# A nanobody interface with a phage-related protein

Target, a phage-related protein: MKMPKPVEFRGSALDDLRSFPSDARREAGHQIDQVQNGHEPADWKPMPTVGKGVREIRIRDAGDAFRVIYVAKLGDTVYILHCFQKKTQKTAKGDLHLAEQRYRDLLKELGR

Starting nanobody (VHH): QVQLQESGGGLVAAGGSLRLSCAASGNISSLDTAGWYRQAPGKERELVASITRSGTAYYADSVKGRFTISRDNAKNTVYLAMASLKPEDTAVYYCAATTDGGFTIISTSESFYDYWGQGTQVTVSS

Co-folded model of the target and the binder:
Amino acid sequence: MKMPKPVEFRGSALDDLRSFPSDARREAGHQIDQVQNGHEPADWKPMPTVGKGVREIRIRDAGDAFRVIYVAKLGDTVYILHCFQKKTQKTAKGDLHLAEQRYRDLLKELGR
Amino acid sequence: QVQLQESGGGLVAAGGSLRLSCAASGNISSLDTAGWYRQAPGKERELVASITRSGTAYYADSVKGRFTISRDNAKNTVYLAMASLKPEDTAVYYCAATTDGGFTIISTSESFYDYWGQGTQVTVSS
């Protein structure tokens, strides 16, 4: 019997995820569920500029792009750092800074 | 508006069993993820068990093998069967749930759960 790693949402990440359109939110939830059960998301990339072990889940909905930035290798918990809609390259820079700050705060909280 | 009501708490001798129930009512069509938290005197509230709409369950290490979470989706009711109870299990037990459709996630974040019951006391005597 496999028990999933529980998910912890950092900062406003849960509220941001809940603001996704219904289909994107459901798909994000499905991909996060895959991660907490030890599987890789269907479409993801590494995010080393945010931190070691950090990944980005990539979701498309009706031509819009959505992202979930997470880390799962810091222990027995999947940490959701930031959830956002990718609108332009410029908004990705601000989103990367927020995810990076939450990653650093998380490491400090965990004593790492 | 959703209301969660726990029942089934009480006093039980160590080694005994209890079954908690949590019934959801109000302006709701279905529960998504539901769980049980507990708070012992002088301690922080902790997640004990959680269950998704599809039935995937999570248990804290302290209760694995002794507690079983289950649900009846038609009745919007969640259960916690507690066996081999220890004095350390003495606490107020809170039902918690979310109704944001599309999620099958197990979360330890209290903010994930939108609705909370008033709590039911479980006391395990030595």

## The site

The site comprised a target strand (Val7 to Phe9), the loop before it (Met3, Pro4, Pro6) and a helical surface running from Leu14 to Gln36. The nanobody's CDR3 hydrogen-bonded along the strand and spread onto the helices, while CDR2 lay against the loop. Numbering is sequential along each chain and follows no antibody scheme.

Nothing was measured in the lab: both the structures and the effects of substitutions were computed. Each mutant was built on the best design so far, called the reference, and compared with it.

## CDR3 against the strand and helices

Changing serine 107 to glycine produced a large predicted loss. The serine had hydrogen-bonded to the backbone of target Val7, which glycine only grazed. Binder Ile106 also lost its contact with target Pro6, and binder Ser109 its bond to the backbone of target Phe9. Removing the hydroxyl and adding flexibility probably loosened this whole stretch.

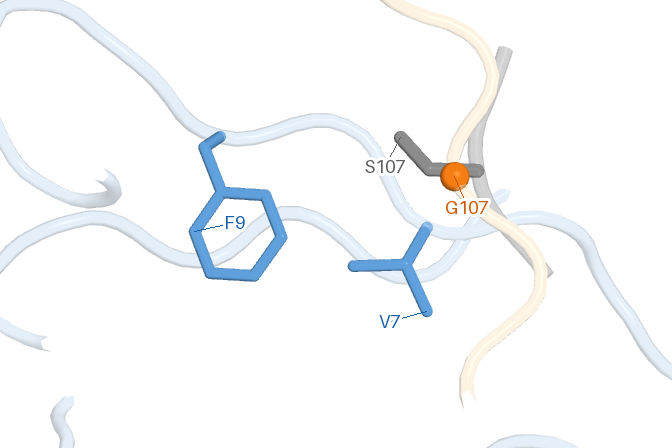
Serine 107 to glycine beside target Val7 and Phe9, with the old side chain in gray, the new residue in orange and target residues in blue. Dashes in these pictures mark polar contacts in a single prediction; the text counts only contacts that most of the models share.

Aspartate 114 to glycine was predicted to be harmless. The aspartate's salt bridge with target Arg18 disappeared, and glycine made no lasting contact in its place. The charge pair apparently contributed little, as is common when water competes for both partners. With nothing gained, the reference kept its aspartate.

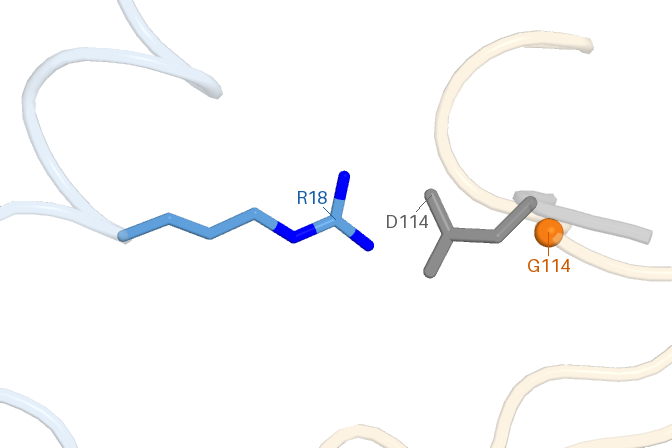
Aspartate 114 to glycine, with target Arg18.

With phenylalanine 103 changed to tyrosine, computed binding went down. Phenylalanine had nestled among target Leu17, Arg18, Arg25 and Gly29, whereas tyrosine held on to Arg25 alone. A glycine in a helix leaves room for a ring to lie close, and the added hydroxyl may have been too bulky or too polar for that hollow.

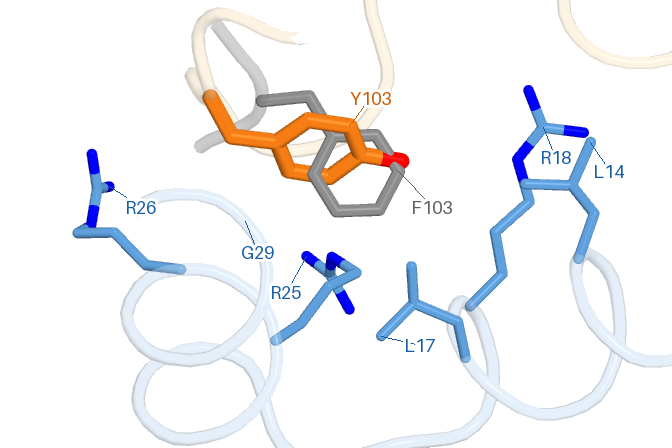
Phenylalanine 103 to tyrosine among target Leu17, Arg18, Arg25 and Gly29.

Isoleucine 105 to leucine gave a better predicted binder, which became the reference. Isoleucine had rested against target Val7, Gly29 and Ile32; leucine kept Ile32 and exchanged the others for Asp33. The two side chains are equally large and similarly nonpolar, so the gain likely came from shape, with leucine's branch sitting farther from the backbone and fitting the helix better.

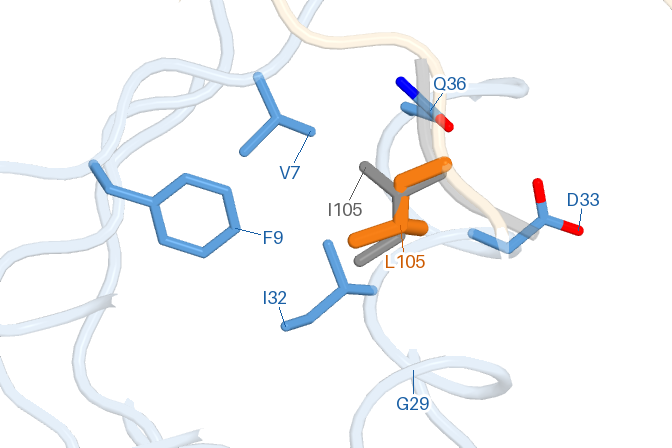
Isoleucine 105 to leucine near target Val7, Gly29, Ile32 and Asp33.

The predicted effect of serine 107 to tryptophan was strongly negative. Where serine had bonded to the backbone of target Val7, the mutant could not be placed reliably on the target at all. A large ring probably had no room so close to the strand. Together with the glycine result, this suggested a need for both small size and a hydrogen-bonding group.

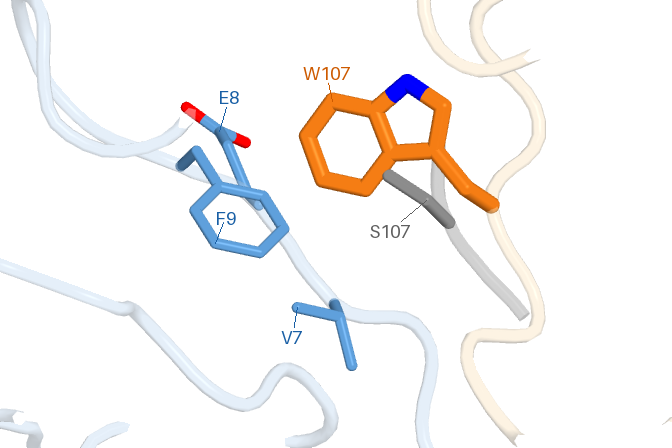
Serine 107 to tryptophan alongside target Val7, Glu8 and Phe9.

## The strand and its flanks, from Met3 to Arg18

Combining tyrosine 58 to isoleucine with phenylalanine 112 to glutamine sent computed binding sharply down. Tyr58 had covered target Met3 and Pro6, while Phe112 had leaned on target Phe9 and Leu14 and bonded to Arg18 through its own backbone. The mutant had no trustworthy binding arrangement. Losing a ring on each flank was a plausible cause, though the two effects could not be separated.

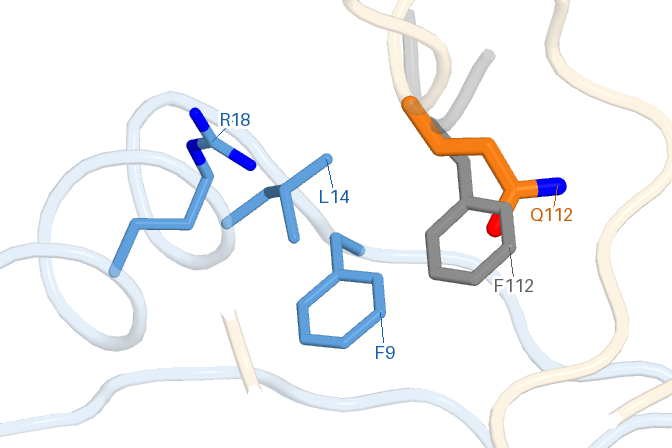
Phenylalanine 112 to glutamine, with target Phe9, Leu14 and Arg18.

Serine 111 to tyrosine made a poorer predicted binder. Serine had only brushed target Leu14 and Arg18, whereas tyrosine pressed against Leu14 and Asp15 and hydrogen-bonded to the latter. However, binder Thr108 and Ser109 lost their bonds to the backbone of target Val7 and Phe9, respectively. Accommodating the ring seemingly pulled CDR3 away from the strand, costing more than the new contacts returned.

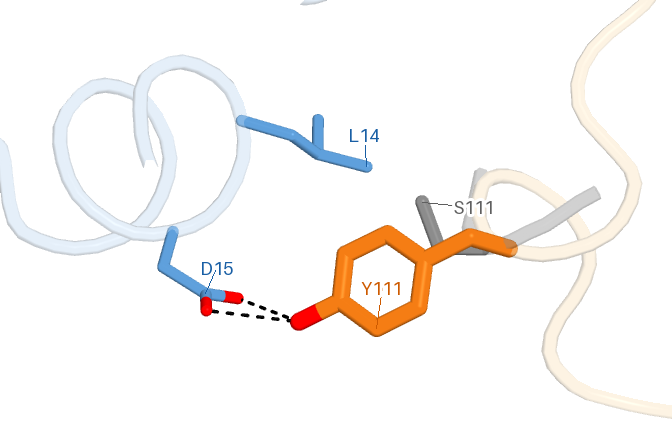
Serine 111 to tyrosine next to target Leu14 and Asp15.

Threonine 104 to isoleucine, paired with isoleucine 106 to arginine, was predicted to be harmful. The nanobody shifted on the target. Position 104, formerly just grazing target Asp33, now made backbone hydrogen bonds to Val7 and Gln36. Position 106 kept target Pro6 and Val7, gave up Pro4 and Gln36, and gained contact with Glu8, a salt bridge with Asp76 and a hydrogen bond to Thr77.

Binder Asp32 and Thr52 also picked up target Arg26 and Asp33, respectively, but binder Tyr58 and Tyr59 came away from the Met3 loop. The new polar contacts apparently did not make up for that lost packing.

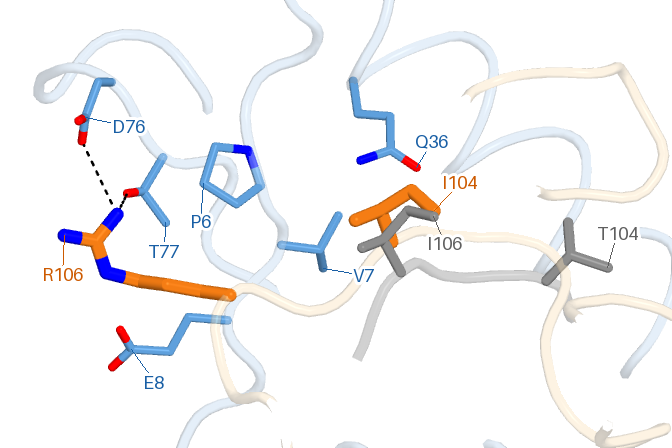
Threonine 104 to isoleucine and isoleucine 106 to arginine, with the old binder laid onto the new pose, near target Val7, Gln36, Asp76 and Thr77.

A large predicted loss followed from serine 111 to asparagine together with phenylalanine 112 to aspartate. No dependable complex emerged. Ser111 had been marginal at the interface, while Phe112 had covered target Phe9 and Leu14, so placing a charge against that nonpolar patch was the likelier cause. Neither substitution was tested alone.

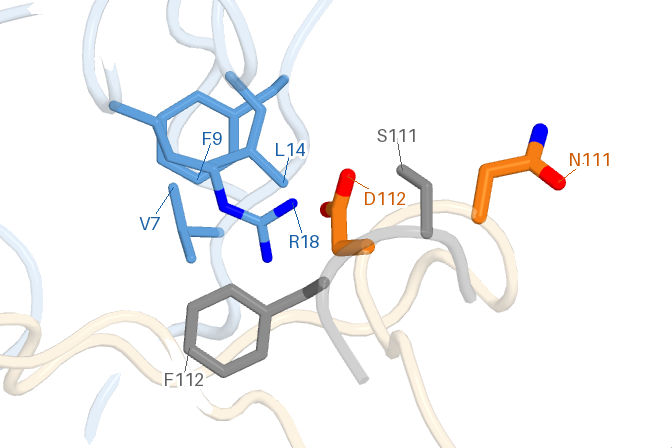
Serine 111 to asparagine and phenylalanine 112 to aspartate, with target Phe9, Leu14 and Arg18.

Tyrosine 58 to aspartate yielded a far poorer predicted binder. The ring's contacts with target Met3 and Pro6 dwindled to glancing ones. Binder Tyr59 also lost target Met3, binder Ile106 lost target Pro4, and binder Ser109 lost its bond to target Phe9. A short, charged side chain is a poor partner for methionine and proline, and the spread of the damage suggested that this position steadied CDR3 too.

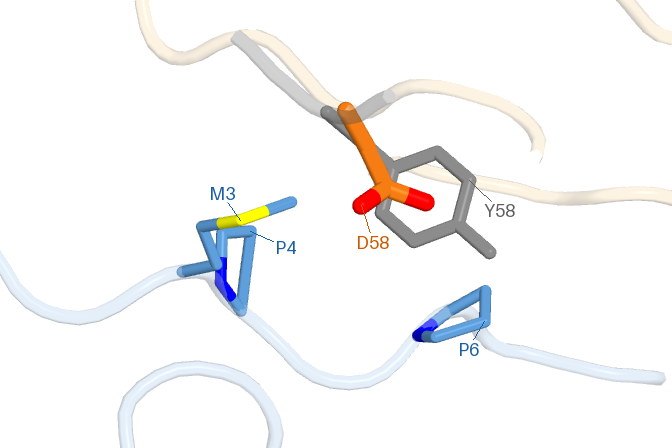
Tyrosine 58 to aspartate facing target Met3, Pro4 and Pro6.

When serine 109 to arginine was combined with phenylalanine 112 to serine, computed binding fell steeply. The mutant lacked both the hydroxyl that had bonded to the backbone of target Phe9 and the ring that had met Phe9 and Leu14, and its position on the target was uncertain. Every mutant that replaced Phe112 fared badly, but each carried a second substitution, so the case for that ring remained indirect.

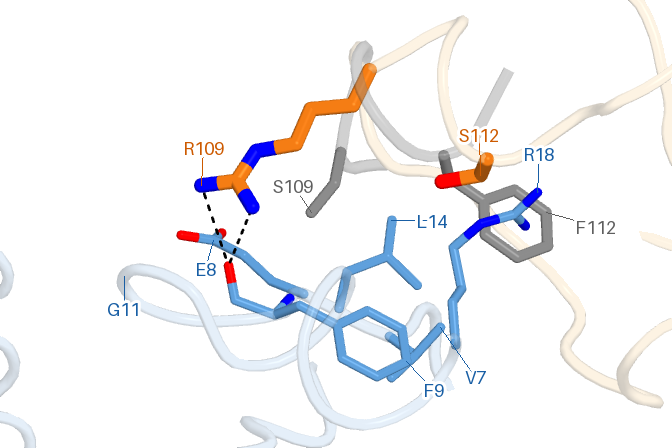
Serine 109 to arginine and phenylalanine 112 to serine near target Glu8, Phe9, Leu14 and Arg18.

Tyrosine 58 to tryptophan brought a predicted gain and joined Leu105 in the reference. Tryptophan met the same target residues, Met3 and Pro6, and across the interface the backbone of binder Ser111 gained a hydrogen bond to target Arg18. The broader ring probably covered the nonpolar loop more fully, consistent with the loss seen for aspartate.

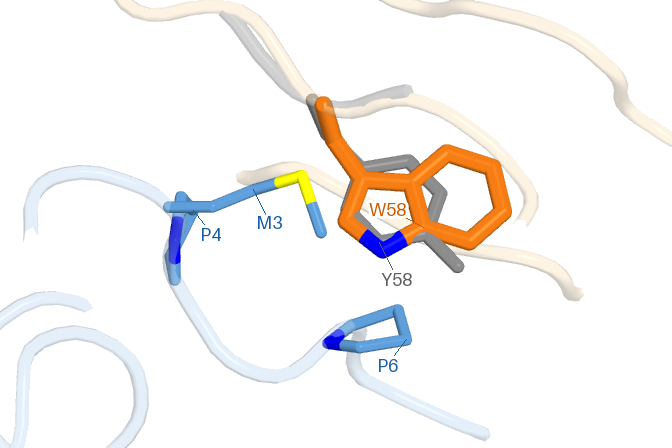
Tyrosine 58 to tryptophan facing target Met3, Pro4 and Pro6.

With alanine 57 to phenylalanine and serine 111 to glycine, computed binding went up, and both were carried forward. Alanine had scarcely reached target Met3 and Pro4, whereas phenylalanine settled against Met3. Glycine preserved the backbone bond to target Arg18, and binder Thr108 added a hydrogen bond to the backbone of target Val7. Better coverage of Met3, a more relaxed CDR3 backbone or both could have been responsible.

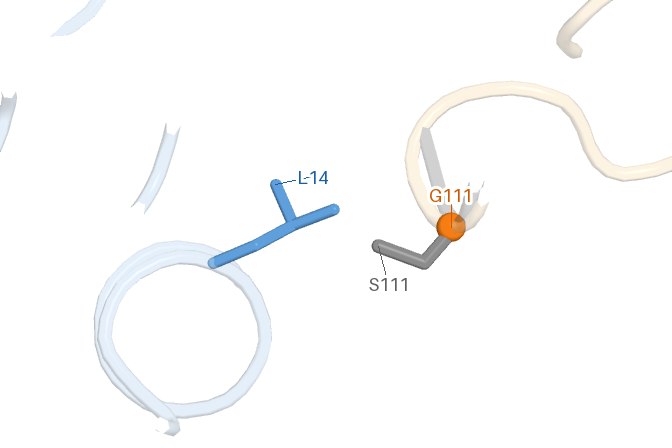
Serine 111 to glycine, with target Leu14.

## Backbone hydrogen bonds of CDR3

Isoleucine 106 to proline was predicted to be severely harmful. Isoleucine had laid its side chain on target Pro4 and Pro6 while its backbone bonded to Val7 and Gln36. With proline, no reliable placement was found. Proline lacks an amide hydrogen and restricts the backbone, so it probably disrupted pairing with the target strand.

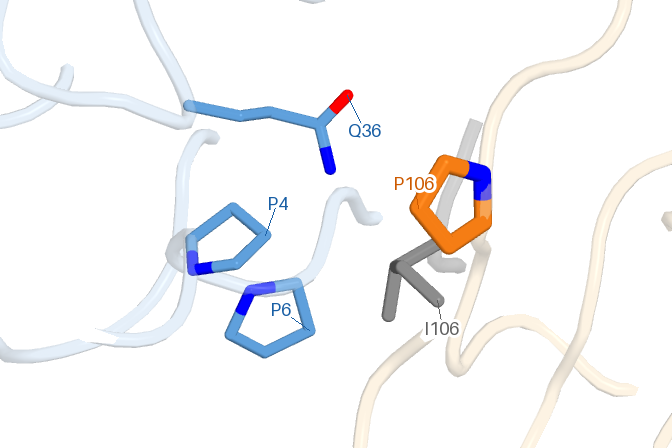
Isoleucine 106 to proline near target Pro4, Pro6 and Gln36.

Threonine 108 to arginine left computed binding about level and was not adopted. Arginine kept the contact with target Pro6 and the backbone pairing with Val7, but traded threonine's side-chain bond to Val7 for one to target Thr77. The backbone seemed to matter more here than the identity of the side chain.

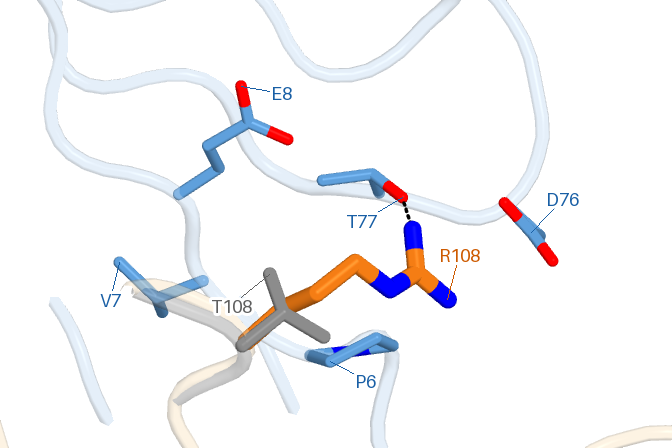
Threonine 108 to arginine among target Pro6, Val7, Glu8, Asp76 and Thr77.

The predicted effect of glycine 101 to alanine was neutral, and the reference stood. Glycine's backbone had hydrogen-bonded to target Arg25, while alanine made no consistent contact, suggesting that this bond was dispensable.

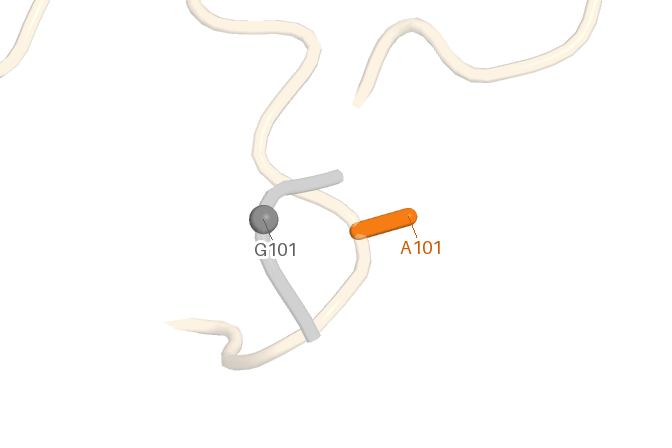
Glycine 101 to alanine, with the old binder laid onto the new pose and no target residue near enough to draw.

Made together, glycine 101 to alanine and threonine 108 to arginine gave neither a predicted gain nor a loss, and the reference was unchanged. This time alanine retained the backbone bond to target Arg25, and arginine again reached Thr77 while keeping Pro6 and Val7. Similar outcomes with and without the Arg25 bond supported a minor role for it.

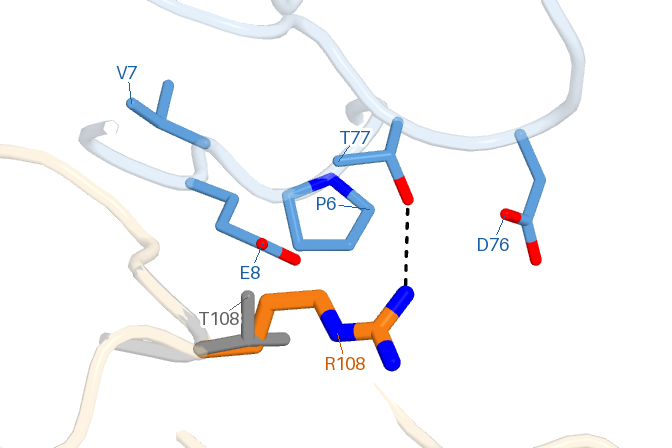
Threonine 108 to arginine in the double mutant, with target Pro6, Val7 and Thr77.

## The whole interface

The best design carried alanine 57 to phenylalanine, tyrosine 58 to tryptophan, isoleucine 105 to leucine and serine 111 to glycine. It was a far better predicted binder than the starting nanobody, and its interface was modelled with confidence.

Final sequence: QVQLQESGGGLVAAGGSLRLSCAASGNISSLDTAGWYRQAPGKERELVASITRSGTFWYADSVKGRFTISRDNAKNTVYLAMASLKPEDTAVYYCAATTDGGFTLISTSEGFYDYWGQGTQVTVSS

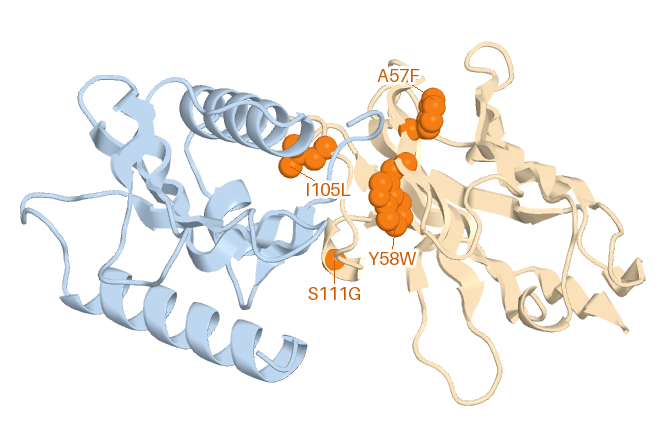
The final complex, with the target in pale blue, the binder in pale orange and side chains that differ from the start as orange spheres.

The predictions favored a binder that paired with the target strand and covered the nonpolar surface on either side. Binder positions 106 to 109 carried the pairing, with a nonpolar residue able to donate a backbone hydrogen bond at 106 and a small hydroxyl side chain at 107. Ser109 also bonded to the strand but was never varied alone. Against target Met3 and Pro6, a large aromatic was preferred at binder position 58. Against the helices, the preferences were phenylalanine at 103, leucine at 105 and probably phenylalanine at 112. Binder Phe57 and Gly111 were favored as a pair.

The predictions argued against glycine or bulk at 107, proline at 106, aspartate at 58, tyrosine at 103 or 111 and, less directly, polar residues at 112. Positions 101, 108 and 114 tolerated the substitutions tried. New salt bridges and hydrogen bonds brought no predicted benefit when they came at the expense of strand pairing or the aromatic cover over the target's Met3 loop.